A phenylalanine at the start of a short helix marks one end of the binding site on this target, a sulfotransferase family protein from Alphaproteobacteria.

Target sequence: MIFEDRKVIFLHVPKTGGNSIQDTLRDYTEDEIIISNKRQDGIERFELRNKKFGNLRKHSSLQEYKLALQNDFYKYQIFTTIRNPFDRLVSFYFSPHRGEVDFSPKEFSEFVRKQEPLENFLSIRRGFFNNLKPYDQVNYLKFENLGEDFKKLCRALHIDPPTLSHRNISKRLDYKECFDAKLKRWVEKQHRFEILIGNYKF

Starting minibinder, 77 residues: MSEEELKKKFLENFDFKKLFKEFGISENVEIEVEAVKDPEDGELYVFVDVFDKKSDSLVYNFIFDKDMNKLLVFFKF

Here is the predicted structure of the unmutated complex.
Amino acid sequence: MIFEDRKVIFLHVPKTGGNSIQDTLRDYTEDEIIISNKRQDGIERFELRNKKFGNLRKHSSLQEYKLALQNDFYKYQIFTTIRNPFDRLVSFYFSPHRGEVDFSPKEFSEFVRKQEPLENFLSIRRGFFNNLKPYDQVNYLKFENLGEDFKKLCRALHIDPPTLSHRNISKRLDYKECFDAKLKRWVEKQHRFEILIGNYKF
Amino acid sequence: MSEEELKKKFLENFDFKKLFKEFGISENVEIEVEAVKDPEDGELYVFVDVFDKKSDSLVYNFIFDKDMNKLLVFFKF
């Protein structure tokens, strides 16, 4: 989500509370936010489009914004949301847009191993070595403290904080029951930056 | 050289005791070593992850170049 006049980018990492932020701030962006429920299953399908930057989407990476803006990129303040990676991965696995899924340790493990780590969203460089850490100039909003942390984004936008109405602030599941020791370690290695930046623990 | 060959060479030749002494890491740890090829630049890297045995928590991640002589970056948790 880009706020061109205010020189702010909000990056929406999946399942970190970004839907609430994008919906609340929709009138301040040049992005068009499209909400649909085409299948009548009660699942909100949230899309993002920008006429000037036609390749940008709801979950576009920081590198995609860098490509779109070129040298103007460095004029922007970067905000994103982060969440406990174990809690995020469980929330993602049981997301309504995946249909009705039962918990299966094998299927959960396969799903978890396919998910991208934080650095893939927040790198401005190509290559795995160049993605050894997120871009240094990122402001993090914690999912677990989103009501207060959202005010940081509003200050950067020079607006009074609107009411952040959000149903996803409550705990959905006890994620500790979903991970065996092997998968827990794998997540710690792959999602190390969420843990490091957020000071998260299992 | 393949990722598997680099991992084996690293495990055989790297001085983990020197690393542990330099970073104050106790012997009550478990390590996991992975050699990874970057698909974008084609270069090989070695990841060393250190887990505390008592808490079963990641406490260090070290990243080395393919030549095992250069610590590129590390993270403490």

That phenylalanine, F128, forms a hydrophobic patch with the target's F129 and L132. A second helical stretch supplies the charged K184, R185, E188, K189 and R192, then the nonpolar F193, I195 and L196. All structures and binding outcomes here are computed predictions, not laboratory measurements. Each variant is made from the best binder so far, called the parent, and compared with it.

## Variant 1: position 36

Given V to K at position 36, the model expects improved binding. The valine, on the binder's first strand, has no consistent partner, whereas lysine reaches the target's F128, probably laying its long hydrocarbon stem against the ring. The edit is kept.

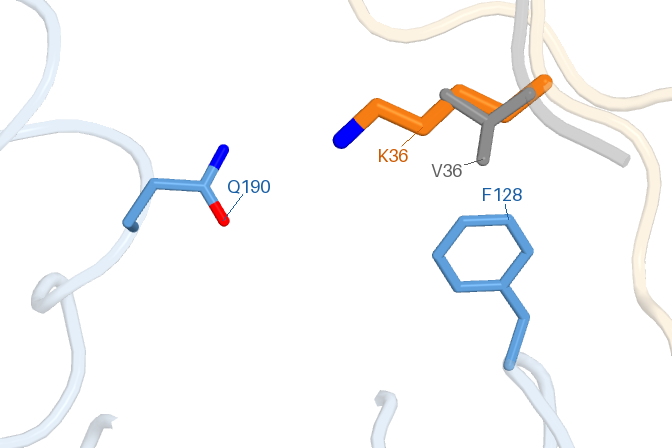
V to K at position 36, with the old side chain gray, the new one orange, and target residues F128 and Q190 blue. These views use one predicted model apiece and draw its polar contacts as dashes; a bond that most other predictions lack is treated as absent in the text.

## Variant 2: position 41

The predicted verdict on D to I at position 41 is improved binding. Aspartate in this loop makes no lasting contact, but isoleucine rests on the target's F128, a plausible match of nonpolar surfaces. The binder's Y45 also meets F128, and its E40 gains a hydrogen bond to the backbone of target G127. This variant becomes the parent.

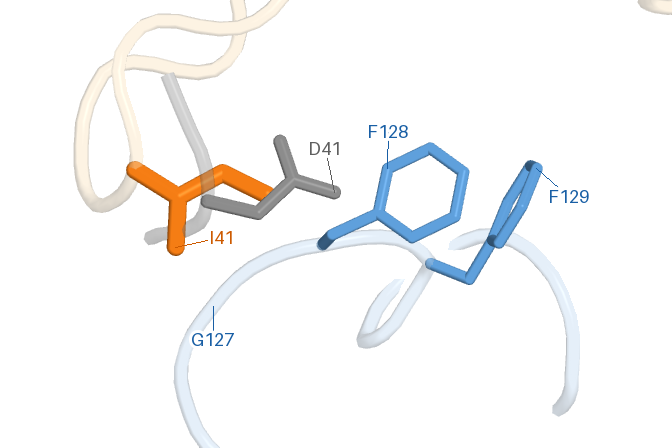
D to I at position 41, beside target G127, F128 and F129.

## Variant 3: position 63

The variant with I to Y at position 63 is predicted to bind far worse than the parent. Both side chains touch target L132 from the third strand, and tyrosine adds a hydrogen bond to target R192. However, the binder's D38 loses its hydrogen bond to the F128 backbone, and its E40 leaves G127. The larger ring may shift the binder on the patch. Isoleucine stays.

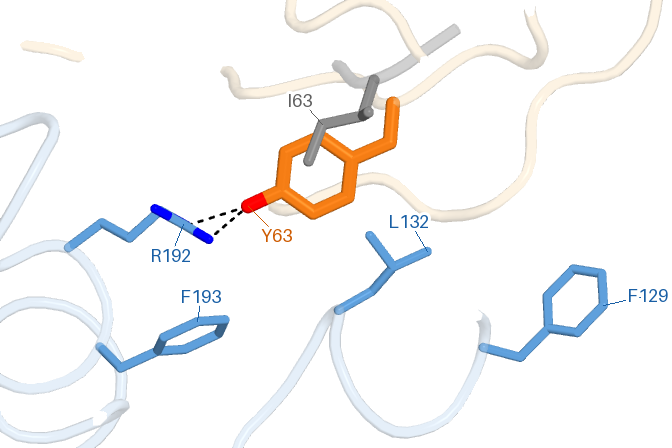
I to Y at position 63, among target F129, L132, R192 and F193.

## Variant 4: position 51

With F to E at position 51, the binder is expected to hold the target far less strongly. The second-strand phenylalanine lies against target R185 and K189. Glutamate might seem to suit these positive residues, but the model cannot place the variant reliably, suggesting that the ring's packing matters more than added charge. The parent stands.

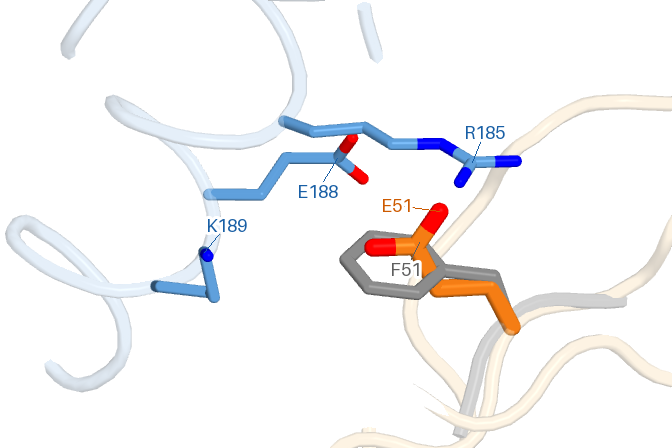
F to E at position 51, overlaid on the parent's pose near target R185, E188 and K189.

## Variant 5: position 30

Given E to Y at position 30, the model expects greatly diminished binding. The first-strand glutamate forms a salt bridge with target R185, which neutral tyrosine cannot replace. That loss is a likely cause, though the variant yields no dependable complex to inspect. The edit is dropped.

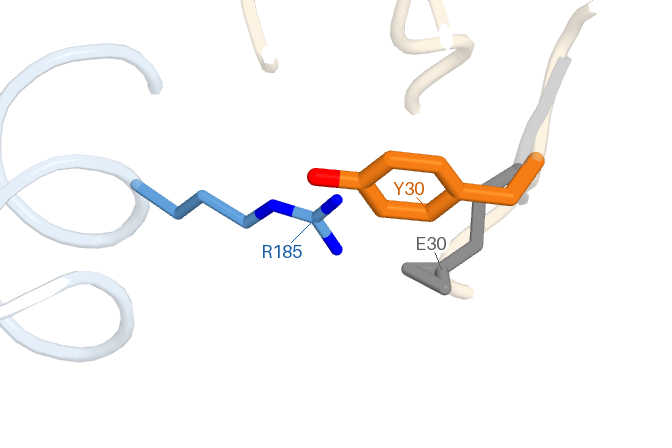
E to Y at position 30, overlaid on the parent's pose beside target R185.

## Variant 6: position 75

For F to G at position 75, the computed verdict is reduced binding. The fourth-strand phenylalanine covers target F193 and L196, while glycine only grazes L196. The binder's N61 also loses its hydrogen bond to target R192. New contacts from binder K36 and D38 to target F129 apparently cannot make up for the missing ring, and phenylalanine is retained.

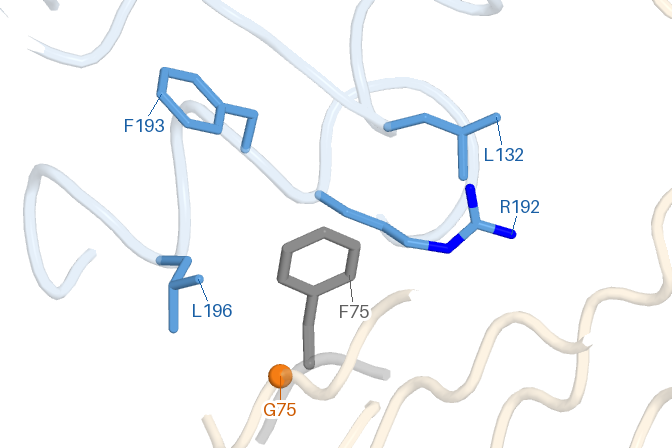
F to G at position 75, with target L132, R192, F193 and L196.

## Variant 7: position 49

Set against the parent, D to Y at position 49 is predicted to bind better. Both second-strand residues lie against target K189, and the binder's F77 loses contact with target I195, so the contacts alone do not explain the gain. A ring may offer the lysine's stem a broader surface. The edit is carried forward.

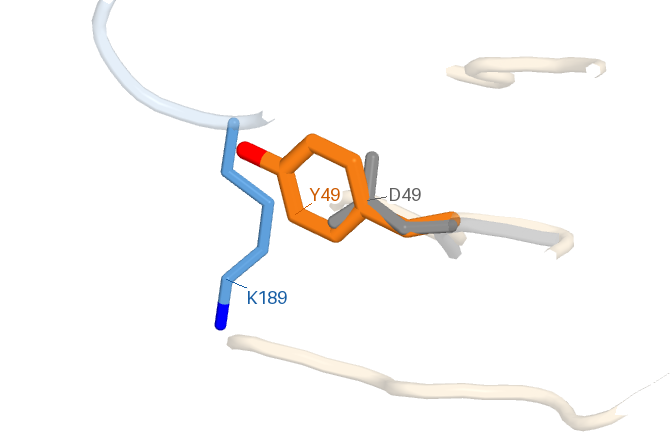
D to Y at position 49, beside target K189.

## Variant 8: positions 47 and 65

With F to Q at position 47 and D to N at position 65, the binder is expected to bind more strongly. Position 47, on the second strand, gives up target F128 and just brushes R192; position 65, in a loop, has no stable contact in either form. The binder's I41 settles onto F128, and its E40 trades target R126 for R125 and a hydrogen bond to N131. Neither edit can be credited alone, and both are kept.

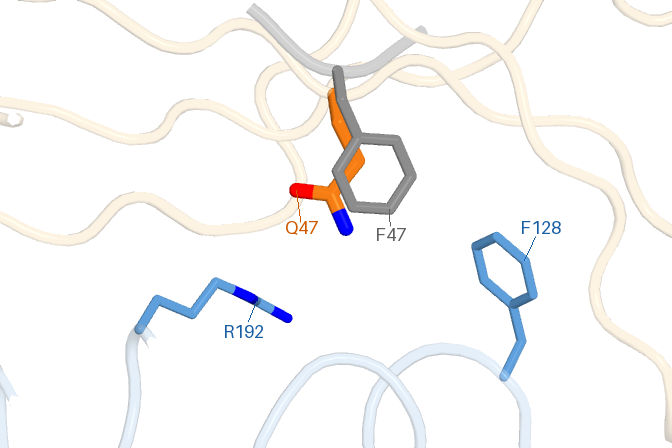
F to Q at position 47, with target F128 and R192.

## Variant 9: position 41

Given I to D at position 41, the model expects essentially unaltered binding. The restored aspartate only skims target F128, where isoleucine sits against it. The earlier advantage of isoleucine thus seems to depend on the rest of the binder, which has since changed. The parent keeps I41.

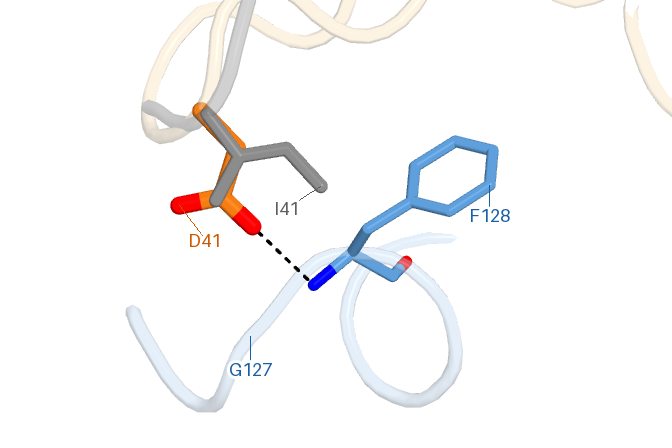
I to D at position 41, near target G127 and F128.

## Variant 10: position 45

The predicted verdict on Y to E at position 45 is sharply reduced binding. The second-strand tyrosine spans target F128 and L132, and glutamate holds neither. The binder's I41 also leaves F128, while its E40 moves from target R125 and N131 to L132. A charge appears to be a poor substitute for a ring on this oily patch, and the edit is discarded.

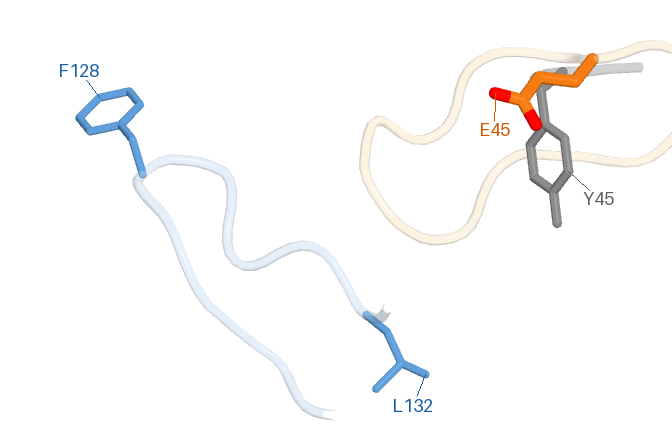
Y to E at position 45, with target F128 and L132.

## Variant 11: position 51

The model judges binding worse after F to Y at position 51. Phenylalanine contacts target R185, E188 and K189. Tyrosine keeps only R185, adding a hydrogen bond to its backbone, and the backbone of binder L58 loses its hydrogen bond to E188. Accommodating the hydroxyl may disturb the fit along this helix. F51 remains.

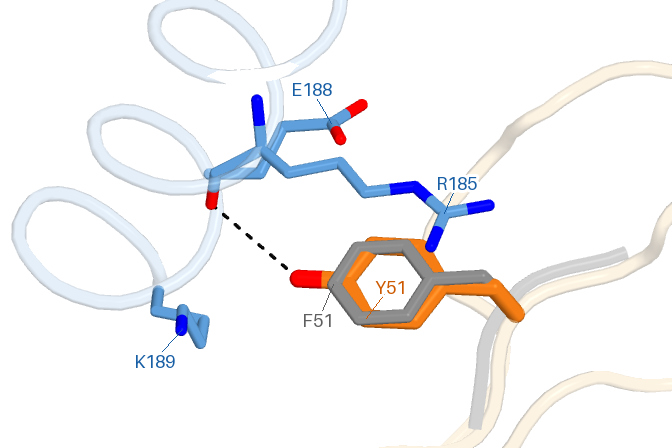
F to Y at position 51, beside target R185, E188 and K189.

## Variant 12: position 41

With I to L at position 41, the binder is predicted to bind about as strongly. Leucine keeps the contact with target F128 and adds G127, while binder L72 loses target F129. The loop seems tolerant of either shape, and the parent is unchanged.

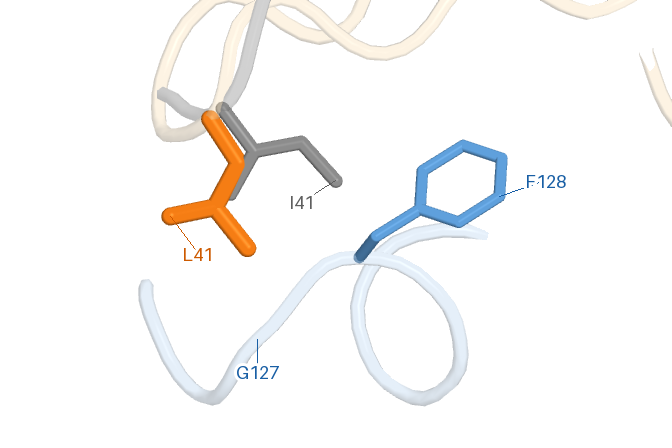
I to L at position 41, near target G127 and F128.

## Variant 13: position 49

Given Y to F at position 49, the model expects much the same binding. Either ring rests on target K189, which suggests that the hydroxyl contributes little. Tyrosine stays.

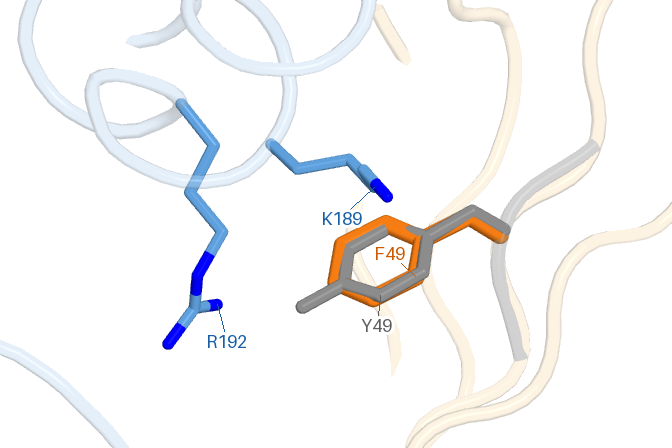
Y to F at position 49, with target K189 and R192.

## Variant 14: position 45

For Y to K at position 45, the computed verdict is much weaker binding. Lysine abandons the tyrosine's contacts with target F128 and L132 and scarcely reaches N131. The binder's I41 and E43 leave F128, and its E40 shifts from N131 to L132. Since both charges fare badly here, the missing ring is the likely common cause. The edit is dropped.

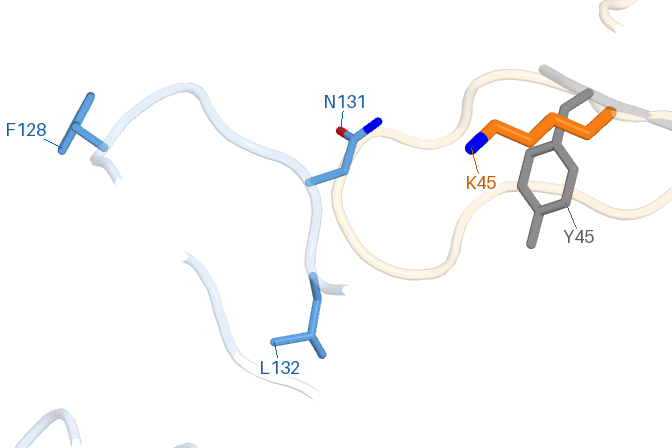
Y to K at position 45, among target F128, N131 and L132.

## Variant 15: position 49

Compared with the parent, Y to L at position 49 is predicted to bind far worse. Tyrosine lies on target K189, but with leucine no convincing bound arrangement emerges. Even aspartate supported a complex in earlier parents, so hydrophobicity alone seems insufficient; leucine's branched shape may fit poorly where a flat ring fits well. The parent stands.

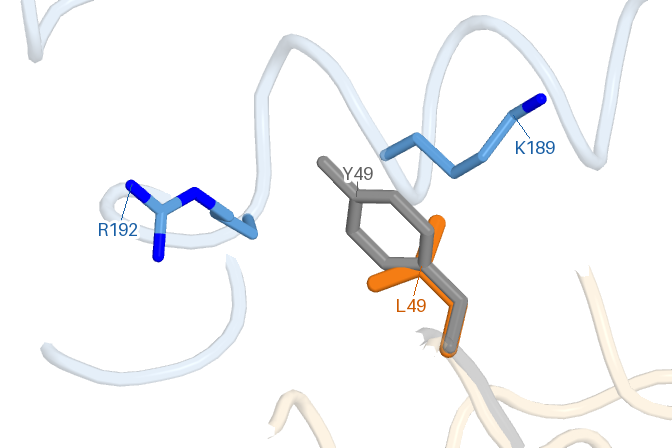
Y to L at position 49, overlaid on the parent's pose near target K189 and R192.

## Variant 16: positions 41 and 72

With I to L at position 41 and L to F at position 72, binding is expected to be about equally strong. Binder L41 again touches target G127 and F128. On the fourth strand, F72 keeps target F129 and L132 but loses F128. As the edit at 41 is neutral alone, the ring at 72 appears to add little. Neither is adopted.

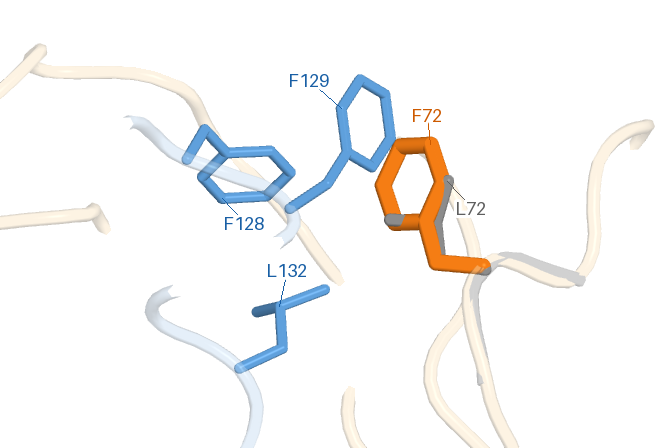
L to F at position 72, with target F128, F129 and L132.

## Variant 17: positions 32 and 47

Given E to W at position 32 and Q to W at position 47, the model expects severely diminished binding. The parent's first-strand E32 forms salt bridges with target R185 and K189, and its Q47 lightly touches R192. The variant cannot be positioned with confidence. Lost charge pairing, added bulk or both could be responsible, and both edits are discarded.

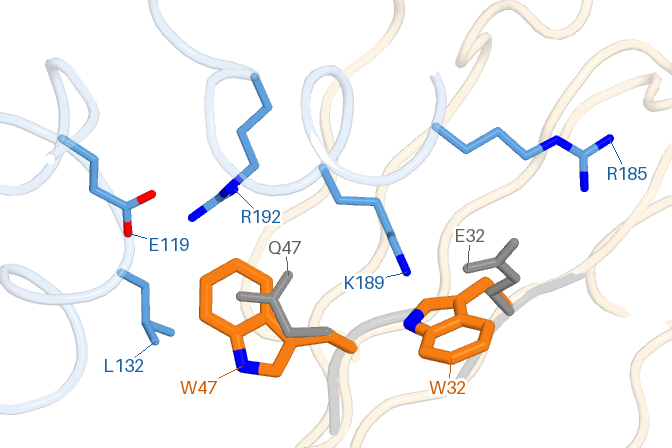
E to W at position 32 and Q to W at position 47, overlaid on the parent's pose with target E119, L132, R185, K189 and R192.

## The resulting binder

The best design is variant 8, predicted to bind far better than the start. Its edited residues are K36, I41, Q47, Y49 and N65.

Final sequence: MSEEELKKKFLENFDFKKLFKEFGISENVEIEVEAKKDPEIGELYVQVYVFDKKSDSLVYNFIFNKDMNKLLVFFKF

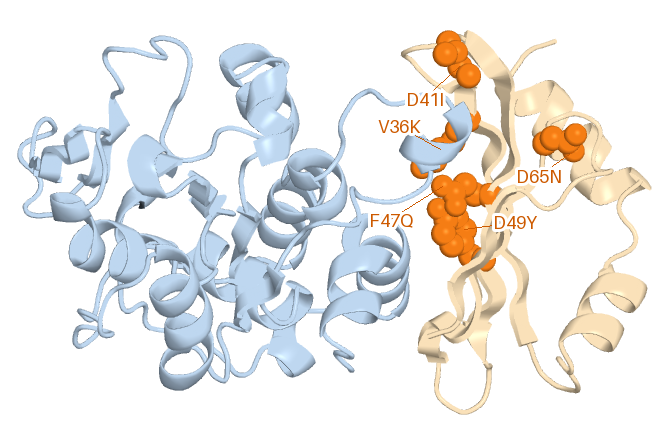
The final complex, with the target pale blue, the binder pale orange, and side chains that differ from the start as orange spheres.

Against the target's F128, F129 and L132, the predictions favor an aromatic ring at binder position 45, accompanied by aliphatic I63 and a nonpolar residue at 72. Position 41 is forgiving in the final setting, accepting isoleucine, leucine or aspartate. Over target F193 and L196, they favor a large hydrophobic side chain at 75.

Along the target's charged helix, the predictions favor both acids and rings. Binder E30, E32, E34 and D56 form salt bridges with the cluster of K184, R185 and K189, though only E30 is tested alone. Beside them, position 51 does best with phenylalanine, and 49 with tyrosine or phenylalanine.

The predictions disfavor charge at 45, glutamate or tyrosine at 51, leucine at 49, tyrosine at 30 or 63, glycine at 75, and paired tryptophans at 32 and 47. On this target, a new hydrogen bond appears to be a poor trade when it disturbs contacts already in place.